# An antibody Fv against a bacterial cupin domain protein

The target was a bacterial (S)-ureidoglycine aminohydrolase cupin domain-containing protein, and the binder was an antibody Fv.

Target sequence: MPVEKIVTLEQSEPVSRTSGPKPNPKSGEPFTNNVTYFDHSSGNFKAGTWDCTAGSWEHNHPKLEFCYIVEGSVKIIEEDSGVTHVYNKGDSFVVPKGTRVTWVVEEYAKKLFVSAAHLEGL

Starting design: VH: QVQLQESGPGLVAPSQSLSITCTVSGFSLTSYGVNWVRQPPGKGLEWLGMISSSGDTFYNSALKSRLSISKDNSKSQVFLKMNSLHTDDTARYYCARYKSFTLDYWGQGTTLTVSS VL: DIVLTQSPASLSASVGETVTITCRASGNVIFLLAWYQQKQGKSPQLLVYYADKLADGVPSRFSGSGSGTQYSLKINSLQPDDFGSYYCQHHHNGRITFGGGTKLEIK

Co-folded model of the target and the binder:
Amino acid sequence: MPVEKIVTLEQSEPVSRTSGPKPNPKSGEPFTNNVTYFDHSSGNFKAGTWDCTAGSWEHNHPKLEFCYIVEGSVKIIEEDSGVTHVYNKGDSFVVPKGTRVTWVVEEYAKKLFVSAAHLEGL
Amino acid sequence: QVQLQESGPGLVAPSQSLSITCTVSGFSLTSYGVNWVRQPPGKGLEWLGMISSSGDTFYNSALKSRLSISKDNSKSQVFLKMNSLHTDDTARYYCARYKSFTLDYWGQGTTLTVSS
Amino acid sequence: DIVLTQSPASLSASVGETVTITCRASGNVIFLLAWYQQKQGKSPQLLVYYADKLADGVPSRFSGSGSGTQYSLKINSLQPDDFGSYYCQHHHNGRITFGGGTKLEIK
Repeated sequence: MPVEKIVTLEQSEPVSRTSGPKPNPKSGEPFTNNVTYFDHSSGNFKAGTWDCTAGSWEHNHPKLEFCYIVEGSVKIIEEDSGVTHVYNKGDSFVVPKGTRVTWVVEEYAKKLFVSAAHLEGL
Repeated sequence: QVQLQESGPGLVAPSQSLSITCTVSGFSLTSYGVNWVRQPPGKGLEWLGMISSSGDTFYNSALKSRLSISKDNSKSQVFLKMNSLHTDDTARYYCARYKSFTLDYWGQGTTLTVSS
Repeated sequence: DIVLTQSPASLSASVGETVTITCRASGNVIFLLAWYQQKQGKSPQLLVYYADKLADGVPSRFSGSGSGTQYSLKINSLQPDDFGSYYCQHHHNGRITFGGGTKLEIK
């Protein structure tokens, strides 16, 4: 009988960690650390932390993602129009699945995230 | 092969309207936006406006009251309309494909002369 | 709105020389700066995007550099085909701004 427990981000044991440089950056040499604290067995819901050093890159978001900026700032630039969104510490936003954007980190940024897919099956 | 080609009236009288058509090939207007840029004789480039792949429009603020950009995705055509023409609107008019915050392919341009 | 100031407005140089054209922005443009070449009687062509990335087919004797508010286009070992006008371009929030241009003429 699996028992799911309350997970406290940054205090509970992580499920996984990944780190590395972003491939094909548009500027800088952004390096990321991603720490997953909860990963639902369906694969359709994850929660964790992410941070990144200065740089920019194009990203096509594969899942719906909620973001809360804990430290620093990010800019999100829509590839289609060039419309720019600026998010600072304490801001939150949602990026829909399939959105093509450029992420820009000018110095450093850290966020909490939740990513979700197939919401009808949760 | 990406191509853009402008066609317009060539000569127009002052106070009348300009309509220029940009016909594109080698890409879909549902995937890339198109910008309009003009260049008066012997002068630099002036951005006029853009229509995005989703149909959003953006205009040069100094000219916005006289400009309208639209498109027909199924015909691969983008349209520039400019009202209340002056002799100062005499220029070569270009359309160009928007990609990655730049204009990577340009048409040959079409010359508009505004003269009585 | 960001204003782009190019210098010099015109420049005379000989084949084989190295030249540098500058573009100063009135505010931080991050990496969203491009350079275009326009030969006499022709349409502009993209040379550099993201401040320092060469467009496809552009010879390596062209290079872009800069950050913040100051950017440069350098042309090493000028060729006869390089004479013409050069424009910097910034993109901001759905809008494009061009610099005033630099005319490069044969000395």

The starting design sat across a target loop, E79 to S81, and its neighbouring strands. VH S52, S53 and S54 hydrogen-bonded to target D80, while VH F58, Y98 and F101 laid their rings around the loop. VL F31 and Y50 reached another loop at target K26, and VL N93 bonded to the backbone of target T84.

Binder residues are labelled VH or VL, and numbering is sequential along each chain. All structures and effects described here were computed, and remain plausible but untested predictions.

## 1. VH position 98

With Y to F at VH position 98 engineered into the binder, the target was predicted to find it a tighter partner. In CDR-H3, the tyrosine had rested against target S81 and hydrogen-bonded to the G82 backbone. Phenylalanine gave up that bond but lay against both D80 and S81, and VL I30 gained contact with target V104. The ring may have settled better without a hydroxyl to accommodate. This variant became the reference.

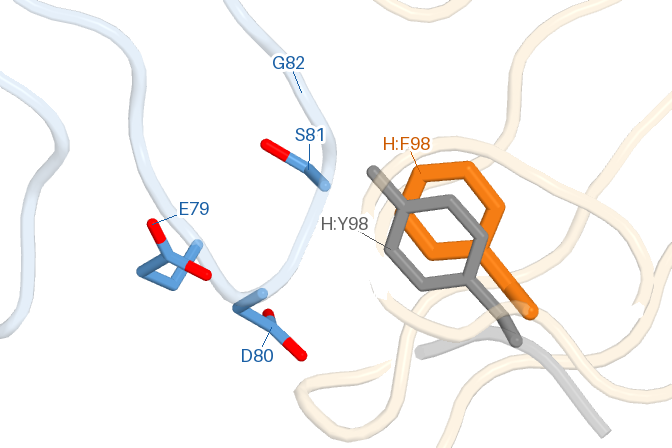
Y to F at VH position 98 beside target D80, S81 and G82, with the old side chain gray, the new one orange and the target blue. Here and below, any dashes link polar atoms that lie close in one sampled model; the discussion ignores those that don't recur across predictions.

## 2. VH 53 and 101, VL 50 and 94

S to R at VH position 53, F to L at VH 101, Y to H at VL 50 and G to A at VL 94 rendered the binder less potent in predicted binding. The arginine exchanged hydrogen bonds to target D80 for a salt bridge, but approached the like charge of target R100. Leucine kept only I77 from a target patch that had included E79, G82 and T102. Histidine touched target K26 without the former hydrogen bond. Together, the losses apparently outweighed the salt bridge and alanine's added contact with target V83.

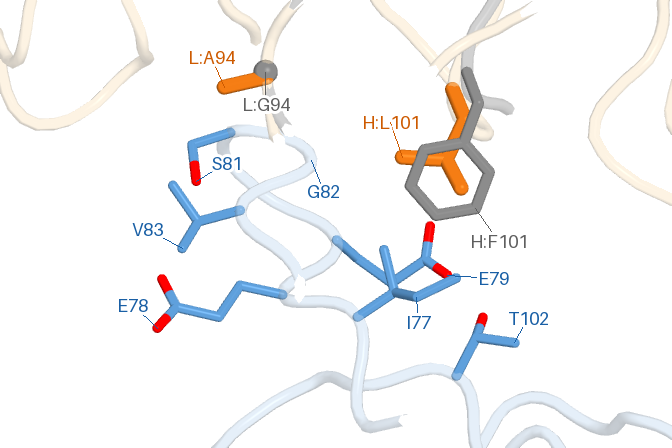
F to L at VH position 101 and G to A at VL 94, with target I77, G82, V83 and T102.

## 3. VH position 99

After K to E at VH position 99, the binder was expected to bind far more loosely. The lysine had made no lasting target contact, yet the variant could not be placed reliably, so contacts did not explain the result. Reversing the charge might have disturbed CDR-H3 or repelled this acidic site from a distance.

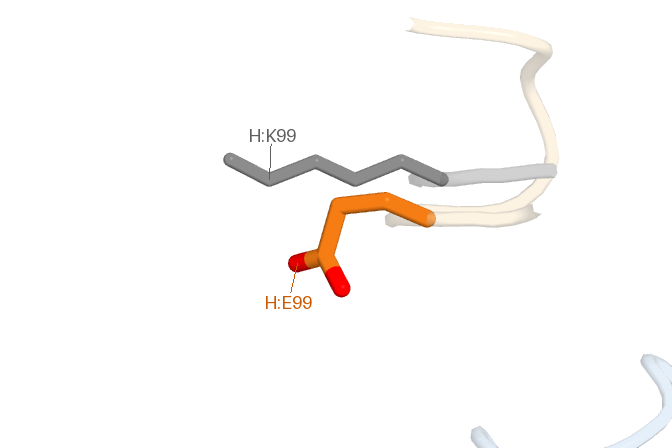
K to E at VH position 99, with no target residue near enough to draw.

## 4. VH 101, VL 31, 32 and 53

Given F to S at VH position 101, F to Q at VL 31, L to F at VL 32 and K to Q at VL 53, the target was predicted to find the binder a much looser partner. No dependable arrangement emerged. VH F101 had covered the patch around target I77, and VL F31 had spanned target K26, S27, S56 and V104, whereas the other residues had only grazed the surface. Exchanging both rings for polar groups was a plausible cause, though not an isolated one.

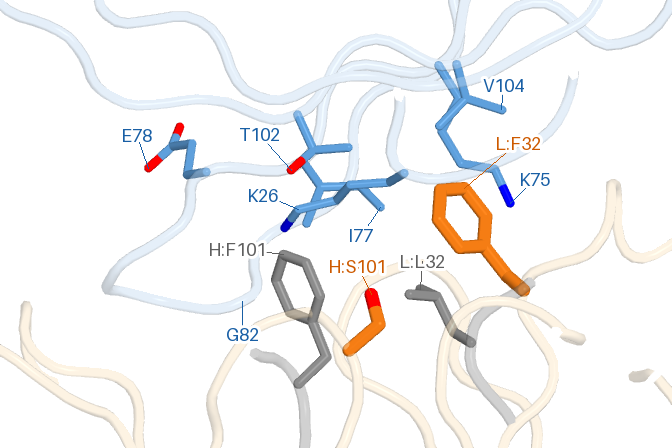
F to S at VH position 101 and L to F at VL 32, near target K26, I77, T102 and V104.

## 5. VH 52, 53, 58 and 98

In VH, S to K at position 52, S to H at 53, F to L at 58 and F to N at 98 rendered predicted binding far weaker. The complex had no trustworthy geometry. The original residues had enclosed target D80, S81 and V83. Larger replacements for the serines may have crowded this loop just as its aromatic support was removed.

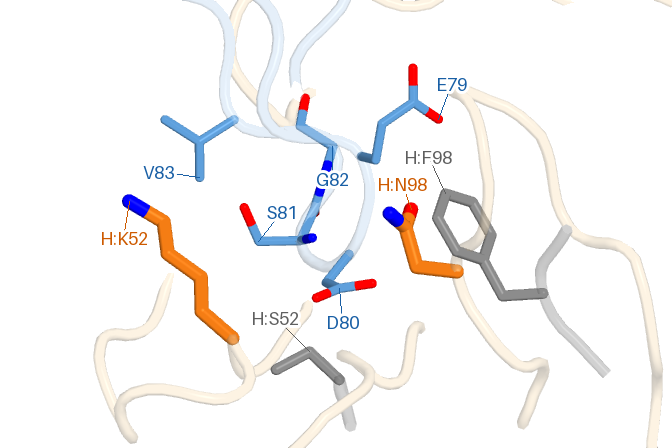
F to N at VH position 98 and S to K at VH 52, around target E79 to V83.

## 6. VH 52 and 98, VL 32 and 93

After S to A at VH position 52, F to W at VH 98, L to Y at VL 32 and N to G at VL 93, the binder likely bound much more loosely, and its modelled position was uncertain. The substitutions removed side chains that had hydrogen-bonded to target D80 and T84, while adding bulk near S81 and I77. Either change could have contributed.

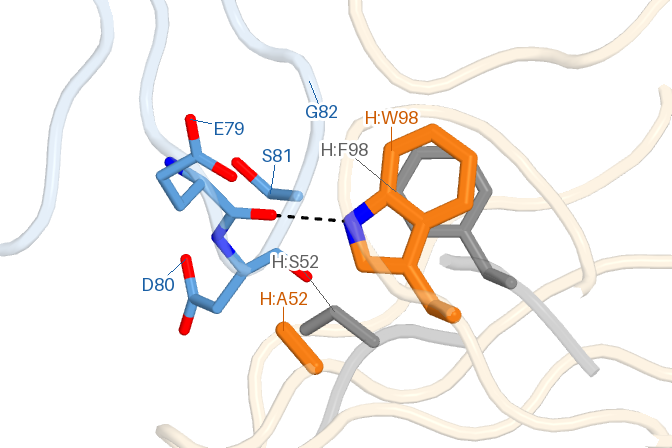
F to W at VH position 98 and S to A at VH 52, beside target D80 and S81.

## 7. VH 53 and 101, VL 31 and 50

Engineering in S to I at VH position 53, F to Y at both VH 101 and VL 31, and Y to E at VL 50 gave the target a far looser predicted partner. The new contacts could not be established. Isoleucine lacked the hydroxyl that had engaged target D80, and the tyrosines brought polar groups into packed surfaces. Any attraction between the glutamate and target K26 seemed insufficient to compensate.

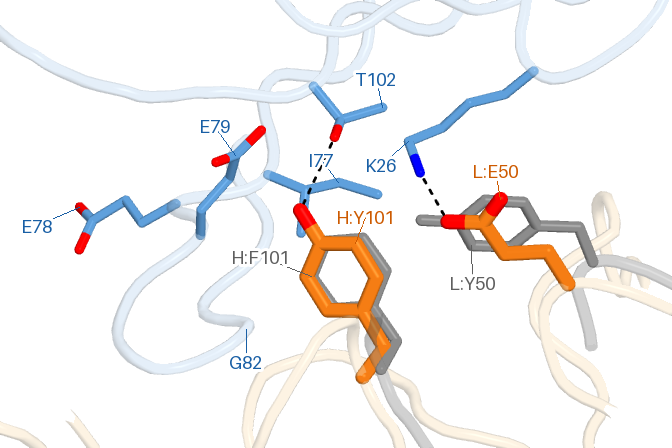
F to Y at VH position 101 and Y to E at VL 50, with target K26, I77 and T102.

## 8. VL position 93

N to D at VL position 93 rendered the binder neither clearly more nor less potent in predicted binding. Both side chains hydrogen-bonded to the target T84 backbone, probably because they are similar in shape and each offers an acceptor oxygen. The reference kept asparagine.

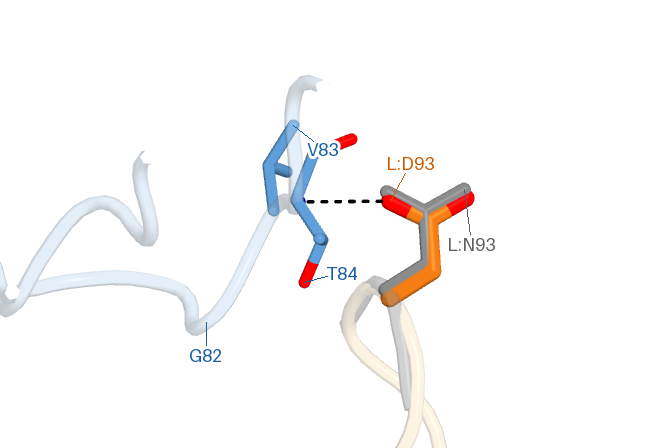
N to D at VL position 93 beside target G82, V83 and T84.

## 9. VH position 54

After S to R at VH position 54, the binder was expected to bind about as before. Serine's side chain had bonded to target D80, whereas arginine leaned against it and bonded through its own backbone. No salt bridge formed, and VH D56 came near the like charge of D80, so gains and costs may have cancelled. Serine was retained.

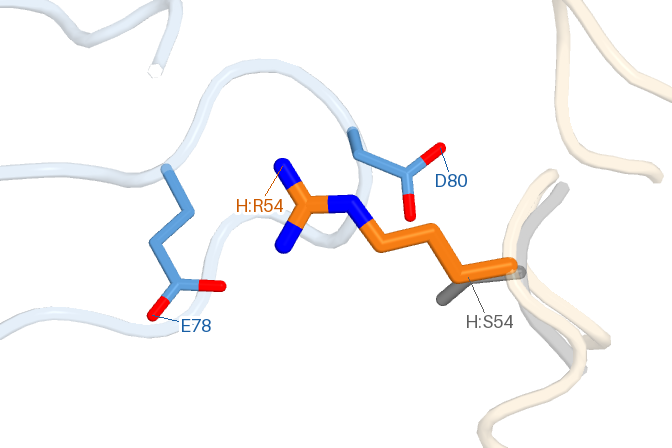
S to R at VH position 54 near target E78 and D80.

## 10. VL position 91

With H to L at VL position 91, the target was predicted to find the binder a tighter partner. Both residues lay against target G82, and VH S52 lost contact with target S81, so the contacts offered little explanation. Glycine exposes its backbone to close approach, and a nonpolar leucine may have been easier to bury there than histidine. This variant became the reference.

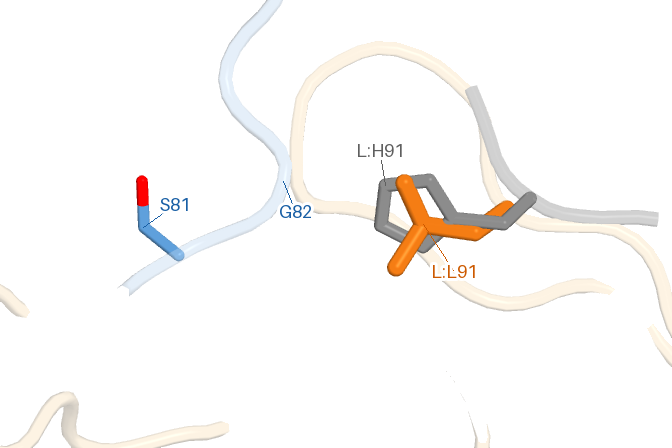
H to L at VL position 91 beside target S81 and G82.

## 11. VH 53 and 58, VL 30 and 94

S to P at VH position 53, F to I at VH 58, I to L at VL 30 and G to D at VL 94 rendered the binder far less potent in the model, with no reliable placement. Proline lacks both the backbone NH and the hydroxyl that serine could offer target D80. Aspartate may also have crowded the backbone hydrogen bond between VL G94 and target G82. The individual effects could not be separated.

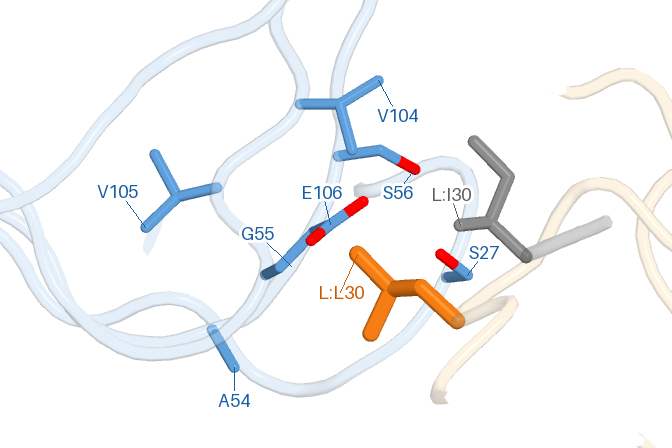
I to L at VL position 30 near target S56, V104 and E106.

## 12. VL 29, 30, 92 and 93

After V to A at position 29, I to L at 30, H to D at 92 and N to D at 93, all in VL, the binder was predicted to bind tighter. VL 29 and 92 made no persistent target contact before or after. VL L30 kept target E106 but released V104, and VL D93 preserved the bond to target T84. VL F31 and L32 both gained packing against target I77, suggesting that CDR-L1 had settled more closely. No single substitution could be credited, and all four entered the reference.

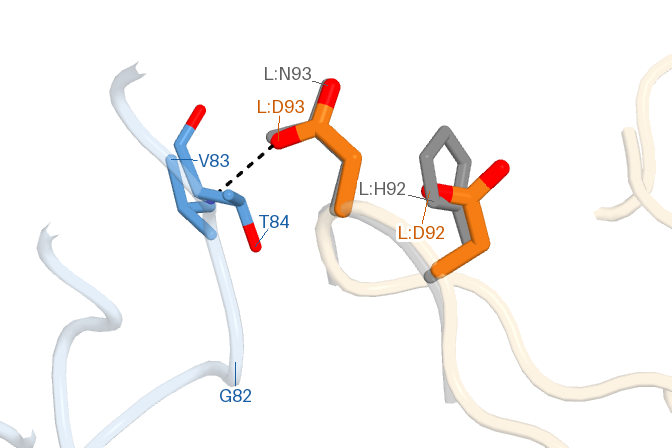
N to D at VL position 93 and H to D at VL 92, with target G82, V83 and T84.

## 13. VL position 30

With L to D at VL position 30, the target was expected to find the binder a looser partner. Leucine had rested against target E106. Aspartate formed a salt bridge with target K75 but sat close to E106, where repulsion and lost packing probably cost more than the bridge returned. The reference kept leucine.

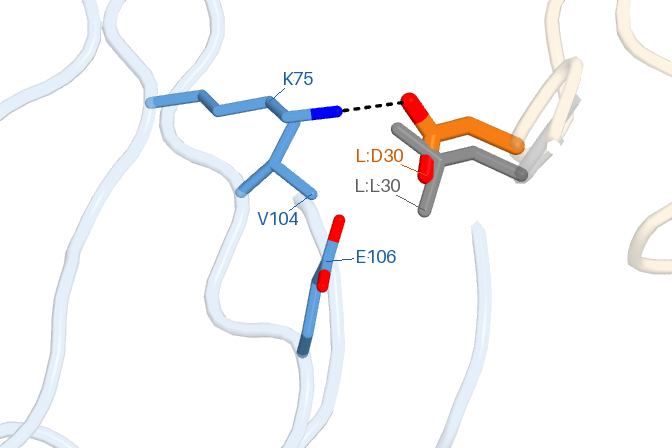
L to D at VL position 30 among target K75, V104 and E106.

## 14. VH 52, VL 28, 31 and 50

S to N at VH position 52, N to V at VL 28, F to G at VL 31 and Y to G at VL 50 rendered predicted binding much weaker. Asparagine preserved the contacts with target D80, but valine lost the hydrogen bond to target E106. The glycines only brushed the target's K26 and S27 loop, and VL L32 came away from target I77. Although VL L30 gained target V104, the loss of aromatic surface plausibly dominated.

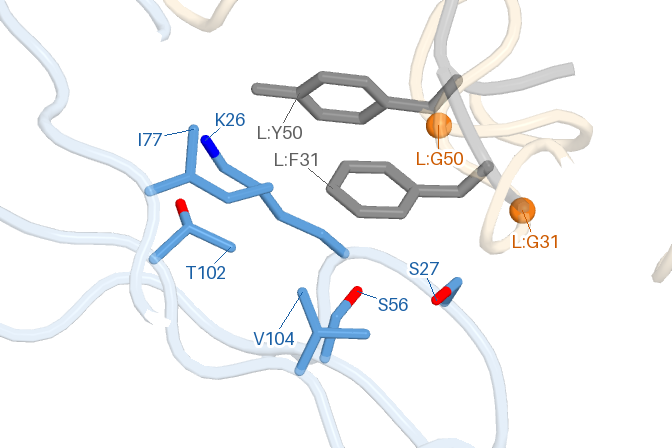
F to G at VL position 31 and Y to G at VL 50, with target K26, S27, S56 and I77.

## The final design and what the target favored

Variant 12 was the best overall, predicted to bind far better than the start, with moderate confidence in its interface. It carried VH F98 and VL A29, L30, L91, D92 and D93.

Final design: VH: QVQLQESGPGLVAPSQSLSITCTVSGFSLTSYGVNWVRQPPGKGLEWLGMISSSGDTFYNSALKSRLSISKDNSKSQVFLKMNSLHTDDTARYYCARFKSFTLDYWGQGTTLTVSS VL: DIVLTQSPASLSASVGETVTITCRASGNALFLLAWYQQKQGKSPQLLVYYADKLADGVPSRFSGSGSGTQYSLKINSLQPDDFGSYYCQHLDDGRITFGGGTKLEIK

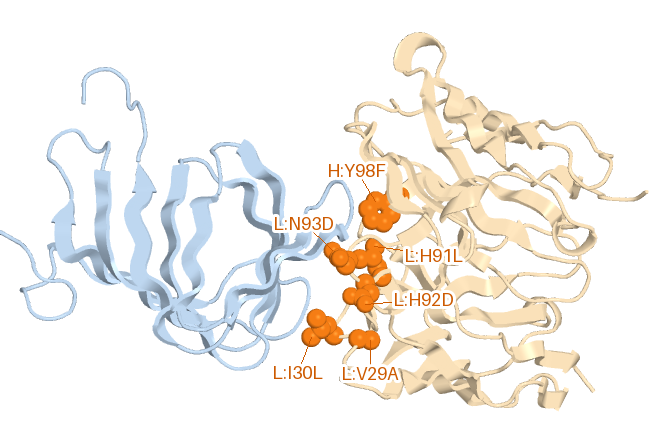
The final complex, with the target pale blue, the binder pale orange and side chains differing from the start as orange spheres.

The predictions favored small hydrogen-bonding residues at VH 52 to 54 around target D80, although VH 54 tolerated arginine. Aromatic rings at VH 58 and 101 and VL 31 and 50 carried much of the packing, but were only tested in combinations. The clearest individual preferences were phenylalanine over tyrosine at VH 98 and leucine over histidine at VL 91. VL 30 suited an aliphatic side chain, VL 93 accepted asparagine or aspartate against target T84, and VL G94 supplied a backbone bond to target G82.

The predictions disfavored an acidic residue at VH 99 or VL 30, and combinations that stripped away rings or disrupted the serines around target D80. Neither variant that gained a salt bridge improved, and in each the new charge also met a like charge on the target.